The target was a DUF7009 family protein from Fulvivirga: MKIRIKGNTLRFRLSQSEVEELKNEGRTSDSIDFGPRKLIYTLQVTDQPEVTASYDADFIMVNIPSEISEKWVNTNQVGFDAEQPLNEGDKLYILVEKDFQCLNPRRGEDESDLFDNPQNDTC

The starting binder was a nanobody of 119 residues: EVQLLESGGGLVQPGGSLRLSCAASGRISRINDMAWFRQAPGKERELVSEIDFLGSPNYADSVKGRFTISRDNSKNTLYLQMNSLKPEDTAVYYCNAFISVGIFITAYWGQGTLVTVSS

Predicted structure:
């Protein structure tokens, strides 16, 4: 699972196995280990009406309404997005996408579990 | 529904300049990343330049310093300023964008615009 944080945006890219895990288990997680502690980031299907994200302790959690997850995991839709309102009219932009193969793979990256790229070379 | 339409291609001499445009139309909630691709005769389609929704650009090595990508989010339009054109820049140029309709994102392609660089 790839995570990108830029410009008050939280962007996730899921491999085929991770999309299947979300479909079958209702959640998928990954982590980065800093030694004393890990940062864990999880996407989970919930009964909440909106796509939301939270950061608490060592966890980044994205809640996905079951209706949105069902449509996304069962179709060829690239992804989905949401704007989570913050204080003073600010917003957190949340983006969840399928991770697509590159024609020129980055060093040390295995792309065998990635989706066929509709856009070629967009890595 | 959603359509990307390229314009600004044509015939130009080496060292000349062209500006490509790509207008997105239809029911659009948000435009995410946008890109220019090109395909020369007998070659595979290749990335020329891309720009994220925050305006952060990236360029293929072959066009760095000569081409400038930009976007106008108020007009849903992508641009490519092409300077110091070379015969090897001859190709059909394609607009590509990831566009949200409602909450879901789909990849869209334009039909392409021909750029010919010839003396």

The site lay mostly across the target's strands. It offered a basic patch at Arg4, Lys6 and Arg11, an accessible stretch of backbone from Val78 to Asp81, and nonpolar surface around Tyr93 and Leu95. The nanobody's CDR1 and CDR2 loops met the basic patch, CDR3 paired with the accessible backbone, and the framework rested against target Gln119.

Residues are numbered sequentially along each chain, without an antibody numbering scheme. All structures and binding outcomes here came from computation, with nothing measured.

The first candidate put glycine in place of Ala35 in CDR1 and asparagine in place of Asp52 in CDR2. Ala35 had no lasting contact with the target, while Asp52 formed salt bridges with target Arg4 and Lys6. The pair scored below the starting design and was dropped. Neither new residue held a contact. Losing the negative charge was the likely cause, though glycine may also have loosened the fold.

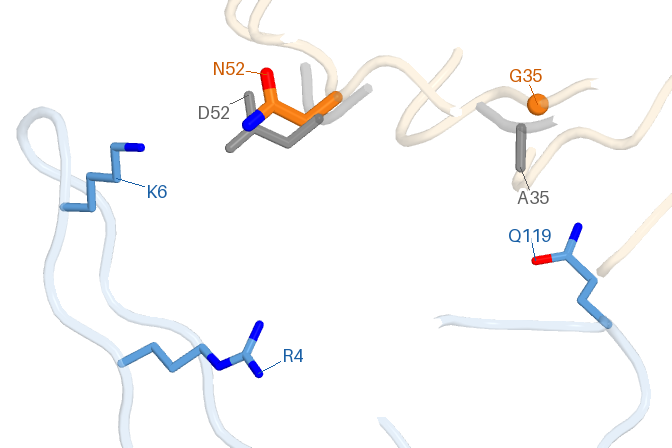
Glycine in place of Ala35 and asparagine in place of Asp52, with old side chains in gray, new ones in orange, and target Arg4, Lys6 and Gln119 in blue. Each close-up shows one of several predicted models, with close polar atoms joined by dashes; some don't hold up in repeat predictions, and the text doesn't count them.

Next came tryptophan in place of Asn32, a CDR1 residue that hydrogen-bonded to target Tyr93. This was a predicted gain, and the candidate became the current lead. Trp32 lay against the target's Thr9, Asp81 and Leu95 and hydrogen-bonded to Asp81, although binder Arg30 and Phe53 lost touch with target Tyr93. An indole offers both a broad nonpolar face and a hydrogen-bond donor, which probably suited this mixed surface.

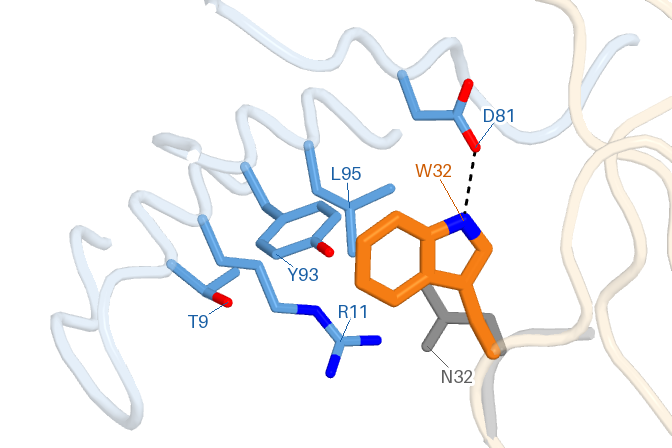
Tryptophan in place of Asn32, with target Thr9, Arg11, Asp81, Tyr93 and Leu95.

In CDR3, a candidate combined lysine in place of Ser100 with threonine in place of Ile105. Ser100 hydrogen-bonded to target Asp81. Ile105 made backbone hydrogen bonds with target Val78 and Gly79 and packed against them, Phe80 and Leu95. The result was a large predicted loss, and no reliable bound arrangement emerged. Crowding at position 100 or added polarity at 105 could have been responsible.

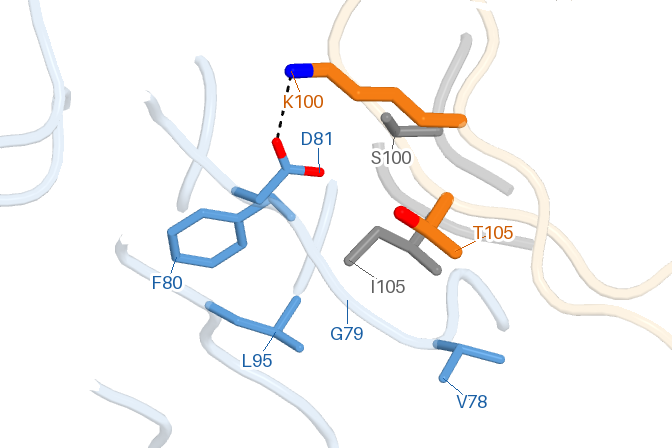
Lysine in place of Ser100 and threonine in place of Ile105, with target Val78 through Asp81 and Leu95.

Lysine in place of Ile105 then changed that same strand-pairing residue alone. It was predicted to weaken binding. The backbone bonds survived, and Lys105 formed a salt bridge with target Glu97, but its charge also sat close to target Arg11. That repulsion, with the lost packing against target Phe80 and Leu95, seemed to outweigh the new bridge.

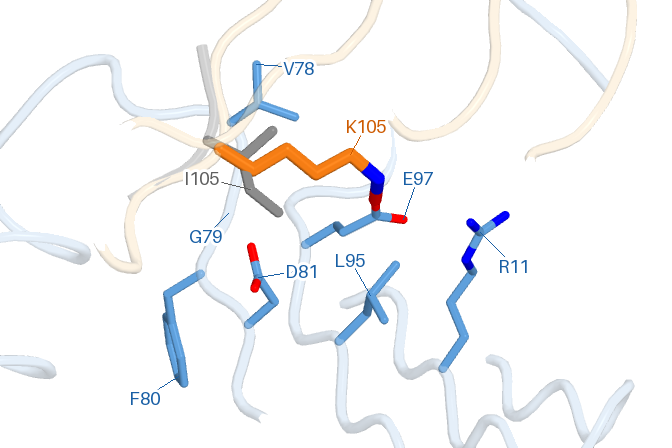
Lysine in place of Ile105, with target Arg11, Val78 through Asp81, Leu95 and Glu97.

Another candidate carried leucine in place of Asp52 and serine in place of Phe104. Asp52 paired with target Arg4 and Lys6, while Phe104 in CDR3 nestled among the target's Ile68, Lys71, Trp72, Gln77 and Phe80. It scored far below the current lead, and the nanobody could not be placed with confidence. Giving up salt bridges and aromatic packing together was plausibly too much, though the share of each edit was unknown.

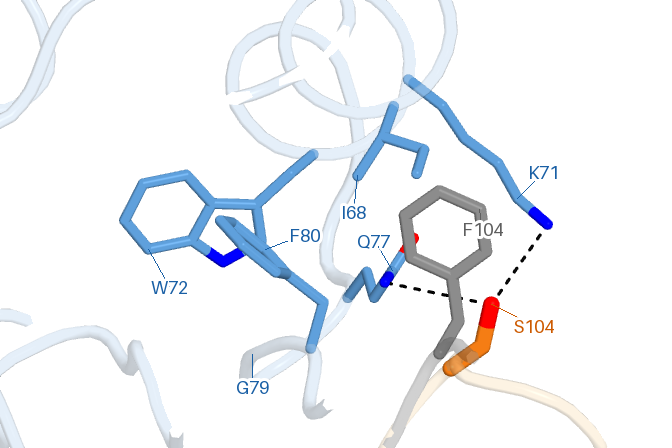
Serine in place of Phe104, with target Ile68, Lys71, Trp72, Gln77, Gly79 and Phe80.

Farther along CDR3 came isoleucine in place of Ala107, which only grazed target Val78. The edit was predicted to be advantageous and was kept. Ile107 reached both Val78 and Pro118 on the target, suggesting that the larger side chain covered nonpolar surface that alanine had left open. Elsewhere, binder Trp32 gained contact with target Tyr93, binder Ile105 traded packing against target Val78 for Asp81, and binder Thr106 lost a hydrogen bond to target Gln77.

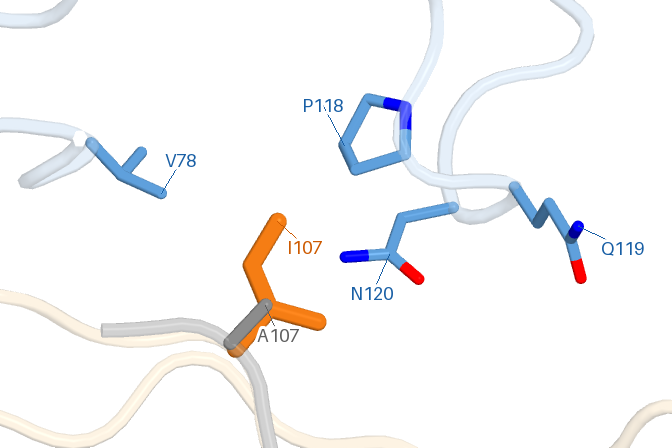
Isoleucine in place of Ala107, with target Val78, Pro118, Gln119 and Asn120.

The following edit was valine in place of Ile105, which by then rested on target Gly79, Phe80 and Asp81. It scored above the current lead and was carried forward. Valine kept the same packing and backbone bonds, so its own contacts did not explain the gain. A shorter nonpolar side chain may have let CDR1 settle, since binder Arg30 regained target Tyr93 and binder Trp32 picked up target Thr9 and Ile94.

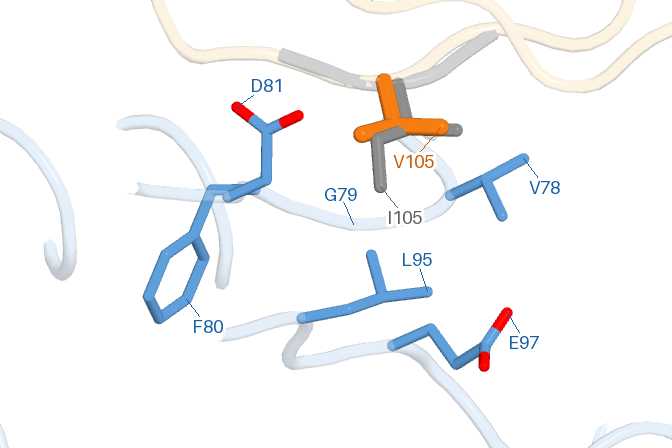
Valine in place of Ile105, with target Val78 through Asp81, Leu95 and Glu97.

Glycine in place of Ile103 altered a CDR3 residue that touched target Ile68 and shared a backbone hydrogen bond with target Asp81. This was predicted to strengthen binding, and it joined the current lead. Gly103 retained only the backbone bond. No new contact accounted for the result, though glycine's flexibility may have eased the turn of the loop.

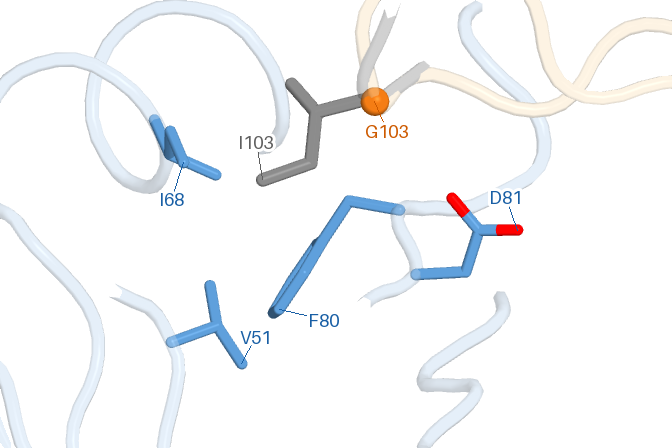
Glycine in place of Ile103, with target Val51, Ile68, Phe80 and Asp81.

Next door came valine in place of Phe104, whose ring still lay among target Ile68, Lys71, Trp72, Gln77 and Phe80. The candidate scored about level with the current lead, so phenylalanine stayed. Val104 touched only target Gln77, implying that the ring contributed less than its extensive packing suggested.

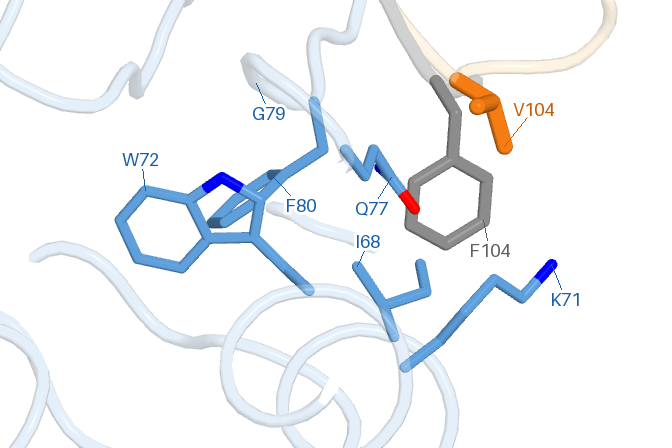
Valine in place of Phe104, with target Ile68, Lys71, Trp72, Gln77, Gly79 and Phe80.

A further candidate had glutamate in place of Ser100 and arginine in place of Ile107. The serine bonded to target Asp81, and the isoleucine covered target Val78 and Pro118. Together the edits were predicted to be severely damaging, and they yielded no dependable model of the complex. Glutamate may have repelled target Asp81, and arginine may have fitted poorly on a nonpolar patch, but neither was tested alone.

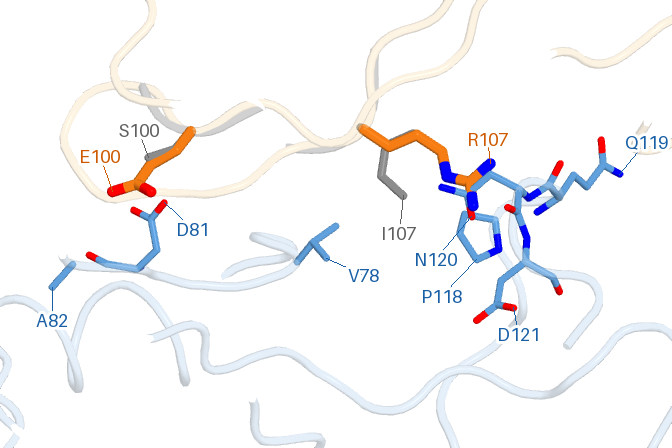
Glutamate in place of Ser100 and arginine in place of Ile107, overlaid on the earlier design's pose, with target Val78, Asp81, Ala82 and Pro118 through Asp121.

Asparagine in place of Asp52 then returned by itself, at the position paired with target Arg4 and Lys6. It gave a predicted loss. Asn52 made no persistent contact. Because asparagine is nearly the same shape as aspartate, this pointed to negative charge as the useful feature.

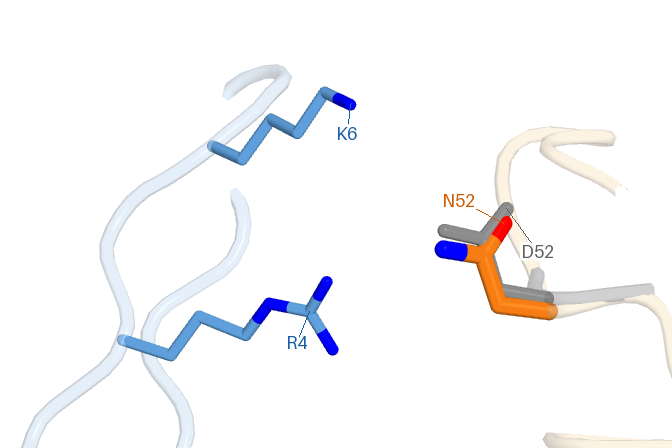
Asparagine in place of Asp52, with target Arg4 and Lys6.

The next pair was glutamate in place of Asp33 and arginine in place of Ser100. Asp33 in CDR1 formed a salt bridge with target Arg11, and Ser100 still bonded to target Asp81. These edits were predicted to weaken binding greatly, leaving the nanobody's position uncertain. Every candidate with a long, charged residue at 100 had fared this way, hinting at limited room, but each had carried a second edit.

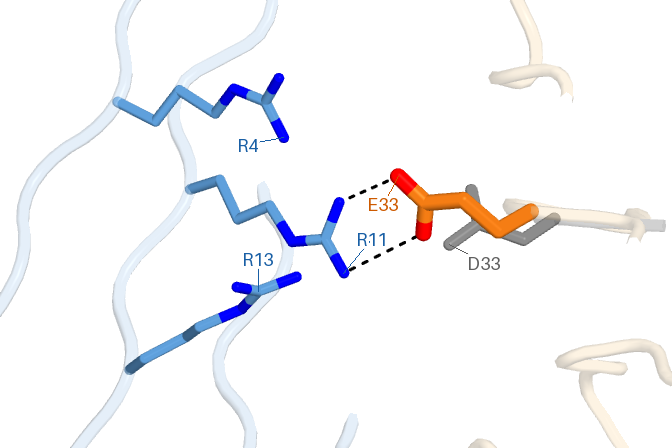
Glutamate in place of Asp33, with target Arg4, Arg11 and Arg13.

In CDR2, asparagine in place of Leu54 changed a residue that leaned on target Lys6. It was predicted to be tolerated, with no clear change, and was not adopted. Asn54 leaned on the same lysine, so this contact apparently did not require a nonpolar side chain.

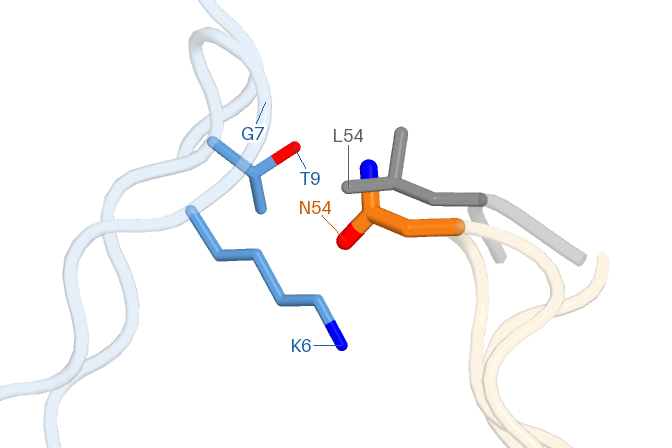
Asparagine in place of Leu54, with target Lys6, Gly7 and Thr9.

Tyrosine in place of Phe98 added a hydroxyl to a CDR3 ring that touched target Val78. It scored about the same as the current lead, which stood. Tyr98 kept that contact, and binder Trp32 gained one with target Arg11. The hydroxyl found no steady partner, which may be why little changed.

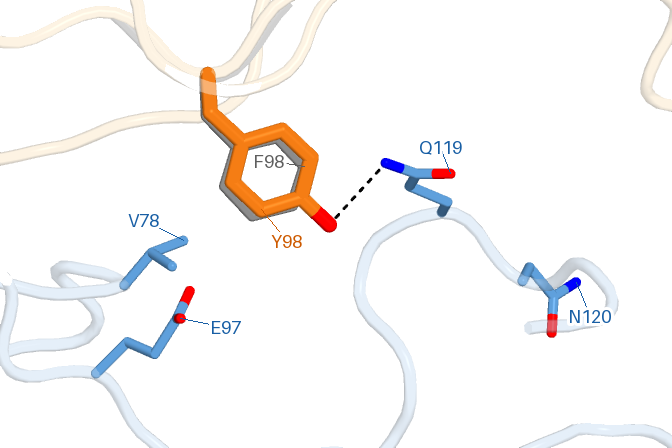
Tyrosine in place of Phe98, with target Val78, Glu97, Gln119 and Asn120.

Back in CDR1 came valine in place of Asp33, the partner of target Arg11. The predicted loss was large. Val33 had no stable contact, and binder Arg30 also lost its salt bridge to target Asp81 and its packing against target Glu83. The aspartate probably helped position the loop as well as supplying a complementary charge.

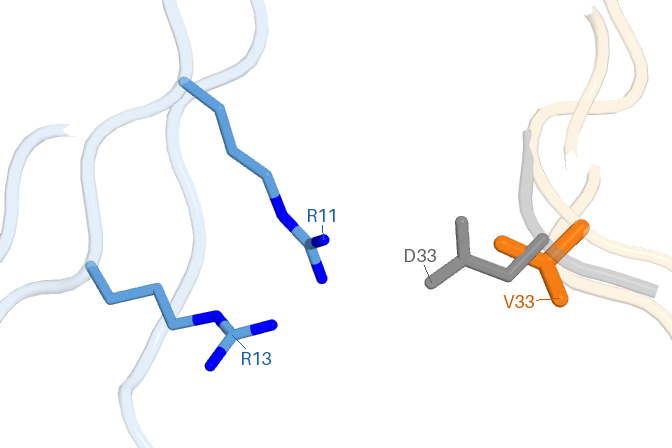
Valine in place of Asp33, with target Arg11 and Arg13.

Another candidate put proline in place of Phe98, the ring against target Val78. This was predicted to be roughly neutral, and the current lead was unchanged. Pro98 merely brushed target Asn120, and binder Phe104 lost contact with target Trp72. The aromatic ring at 98 therefore looked dispensable.

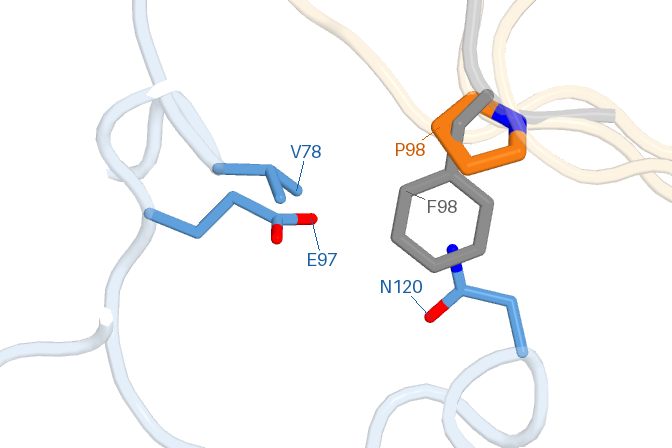
Proline in place of Phe98, with target Val78, Glu97 and Asn120.

Leucine in place of Phe98 was then combined with asparagine in place of Thr106, also in CDR3. In the current lead, Phe98 touched target Val78 and Thr106 again hydrogen-bonded to target Gln77. The pair brought a predicted gain, and both edits were kept.

Asn106 packed against target Gln77 and hydrogen-bonded to the backbone of target Val78, while Leu98 only skimmed target Arg11, Val78, Leu95 and Glu97. Binder Val105 gained target Leu95, but binder Arg30 let go of target Tyr93, and binder Phe104 left target Ile68 and Trp72. The new hydrogen bond was a plausible contributor, although the two edits were never separated.

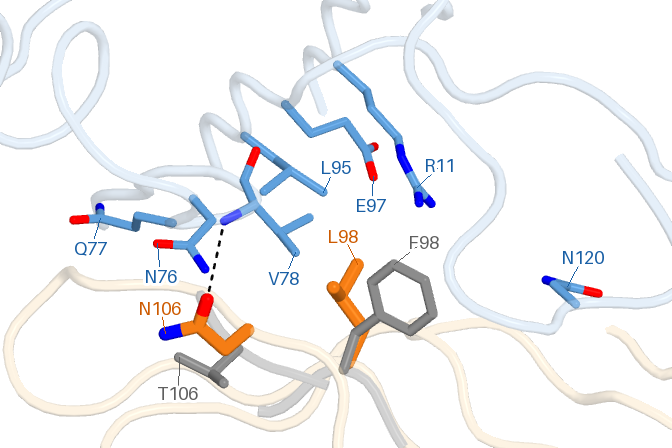
Leucine in place of Phe98 and asparagine in place of Thr106, with target Arg11, Gln77, Val78, Leu95 and Glu97.

Lysine in place of Gly103 came together with glutamine in place of Phe104. Gly103 held its backbone bond to target Asp81, and Phe104 rested on target Lys71 and Gln77. The candidate scored on a par with the current lead and was not taken up. Lys103 kept the backbone bond and added a salt bridge to target Glu50, while Gln104 kept the packing and hydrogen-bonded to target Lys71. These polar contacts may only have repaid the cost of shedding water and ordering flexible side chains.

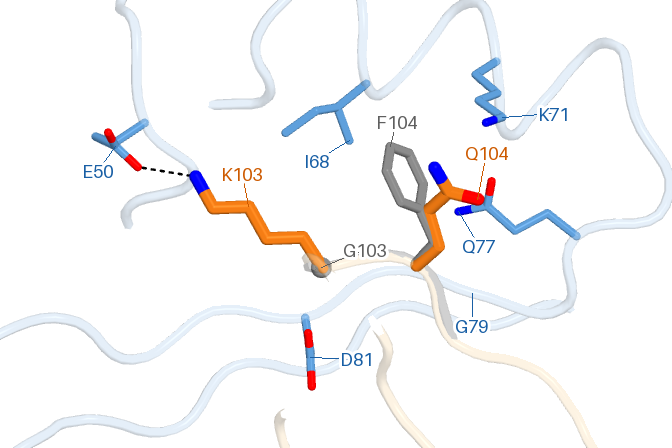
Lysine in place of Gly103 and glutamine in place of Phe104, with target Glu50, Lys71, Gln77 and Asp81.

The best design overall carried Trp32, Leu98, Gly103, Val105, Asn106 and Ile107. It scored far above the starting nanobody, and its interface was predicted with confidence.

Its sequence was: EVQLLESGGGLVQPGGSLRLSCAASGRISRIWDMAWFRQAPGKERELVSEIDFLGSPNYADSVKGRFTISRDNSKNTLYLQMNSLKPEDTAVYYCNALISVGGFVNIYWGQGTLVTVSS

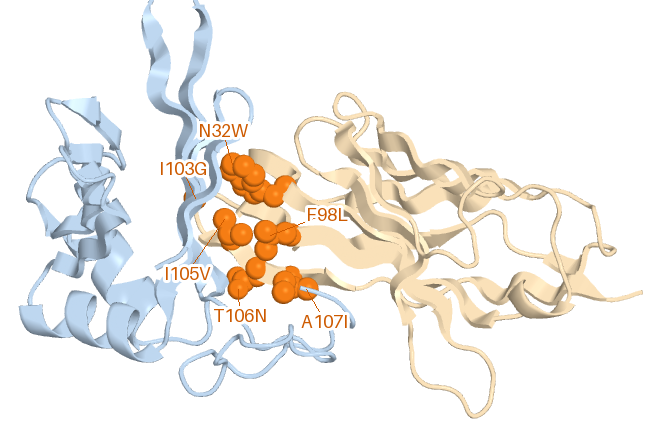
The whole final complex, with the target in pale blue, the binder in pale orange, and side chains that differ from the start as orange spheres.

Against this target, the predictions favored binder aspartates at 33 and 52, the first facing target Arg11 and the second target Arg4 and Lys6. They favored tryptophan at 32 over the surface around target Thr9, Tyr93 and Leu95. In CDR3, they favored backbone pairing with target Val78, Gly79 and Asp81, with glycine over isoleucine at 103, a compact nonpolar valine at 105 and a larger nonpolar isoleucine at 107. Asparagine at 106 was favored in company with leucine at 98. Binder Arg30 and Ser100 kept their polar contacts with target Asp81, though neither was tested alone, while positions 54, 98 and 104 accepted quite different side chains.

The predictions argued against removing either aspartate's charge or placing lysine at 105, close to target Arg11. Less certainly, because the evidence came only from paired edits, they also argued against long, charged side chains at binder positions 100 and 107.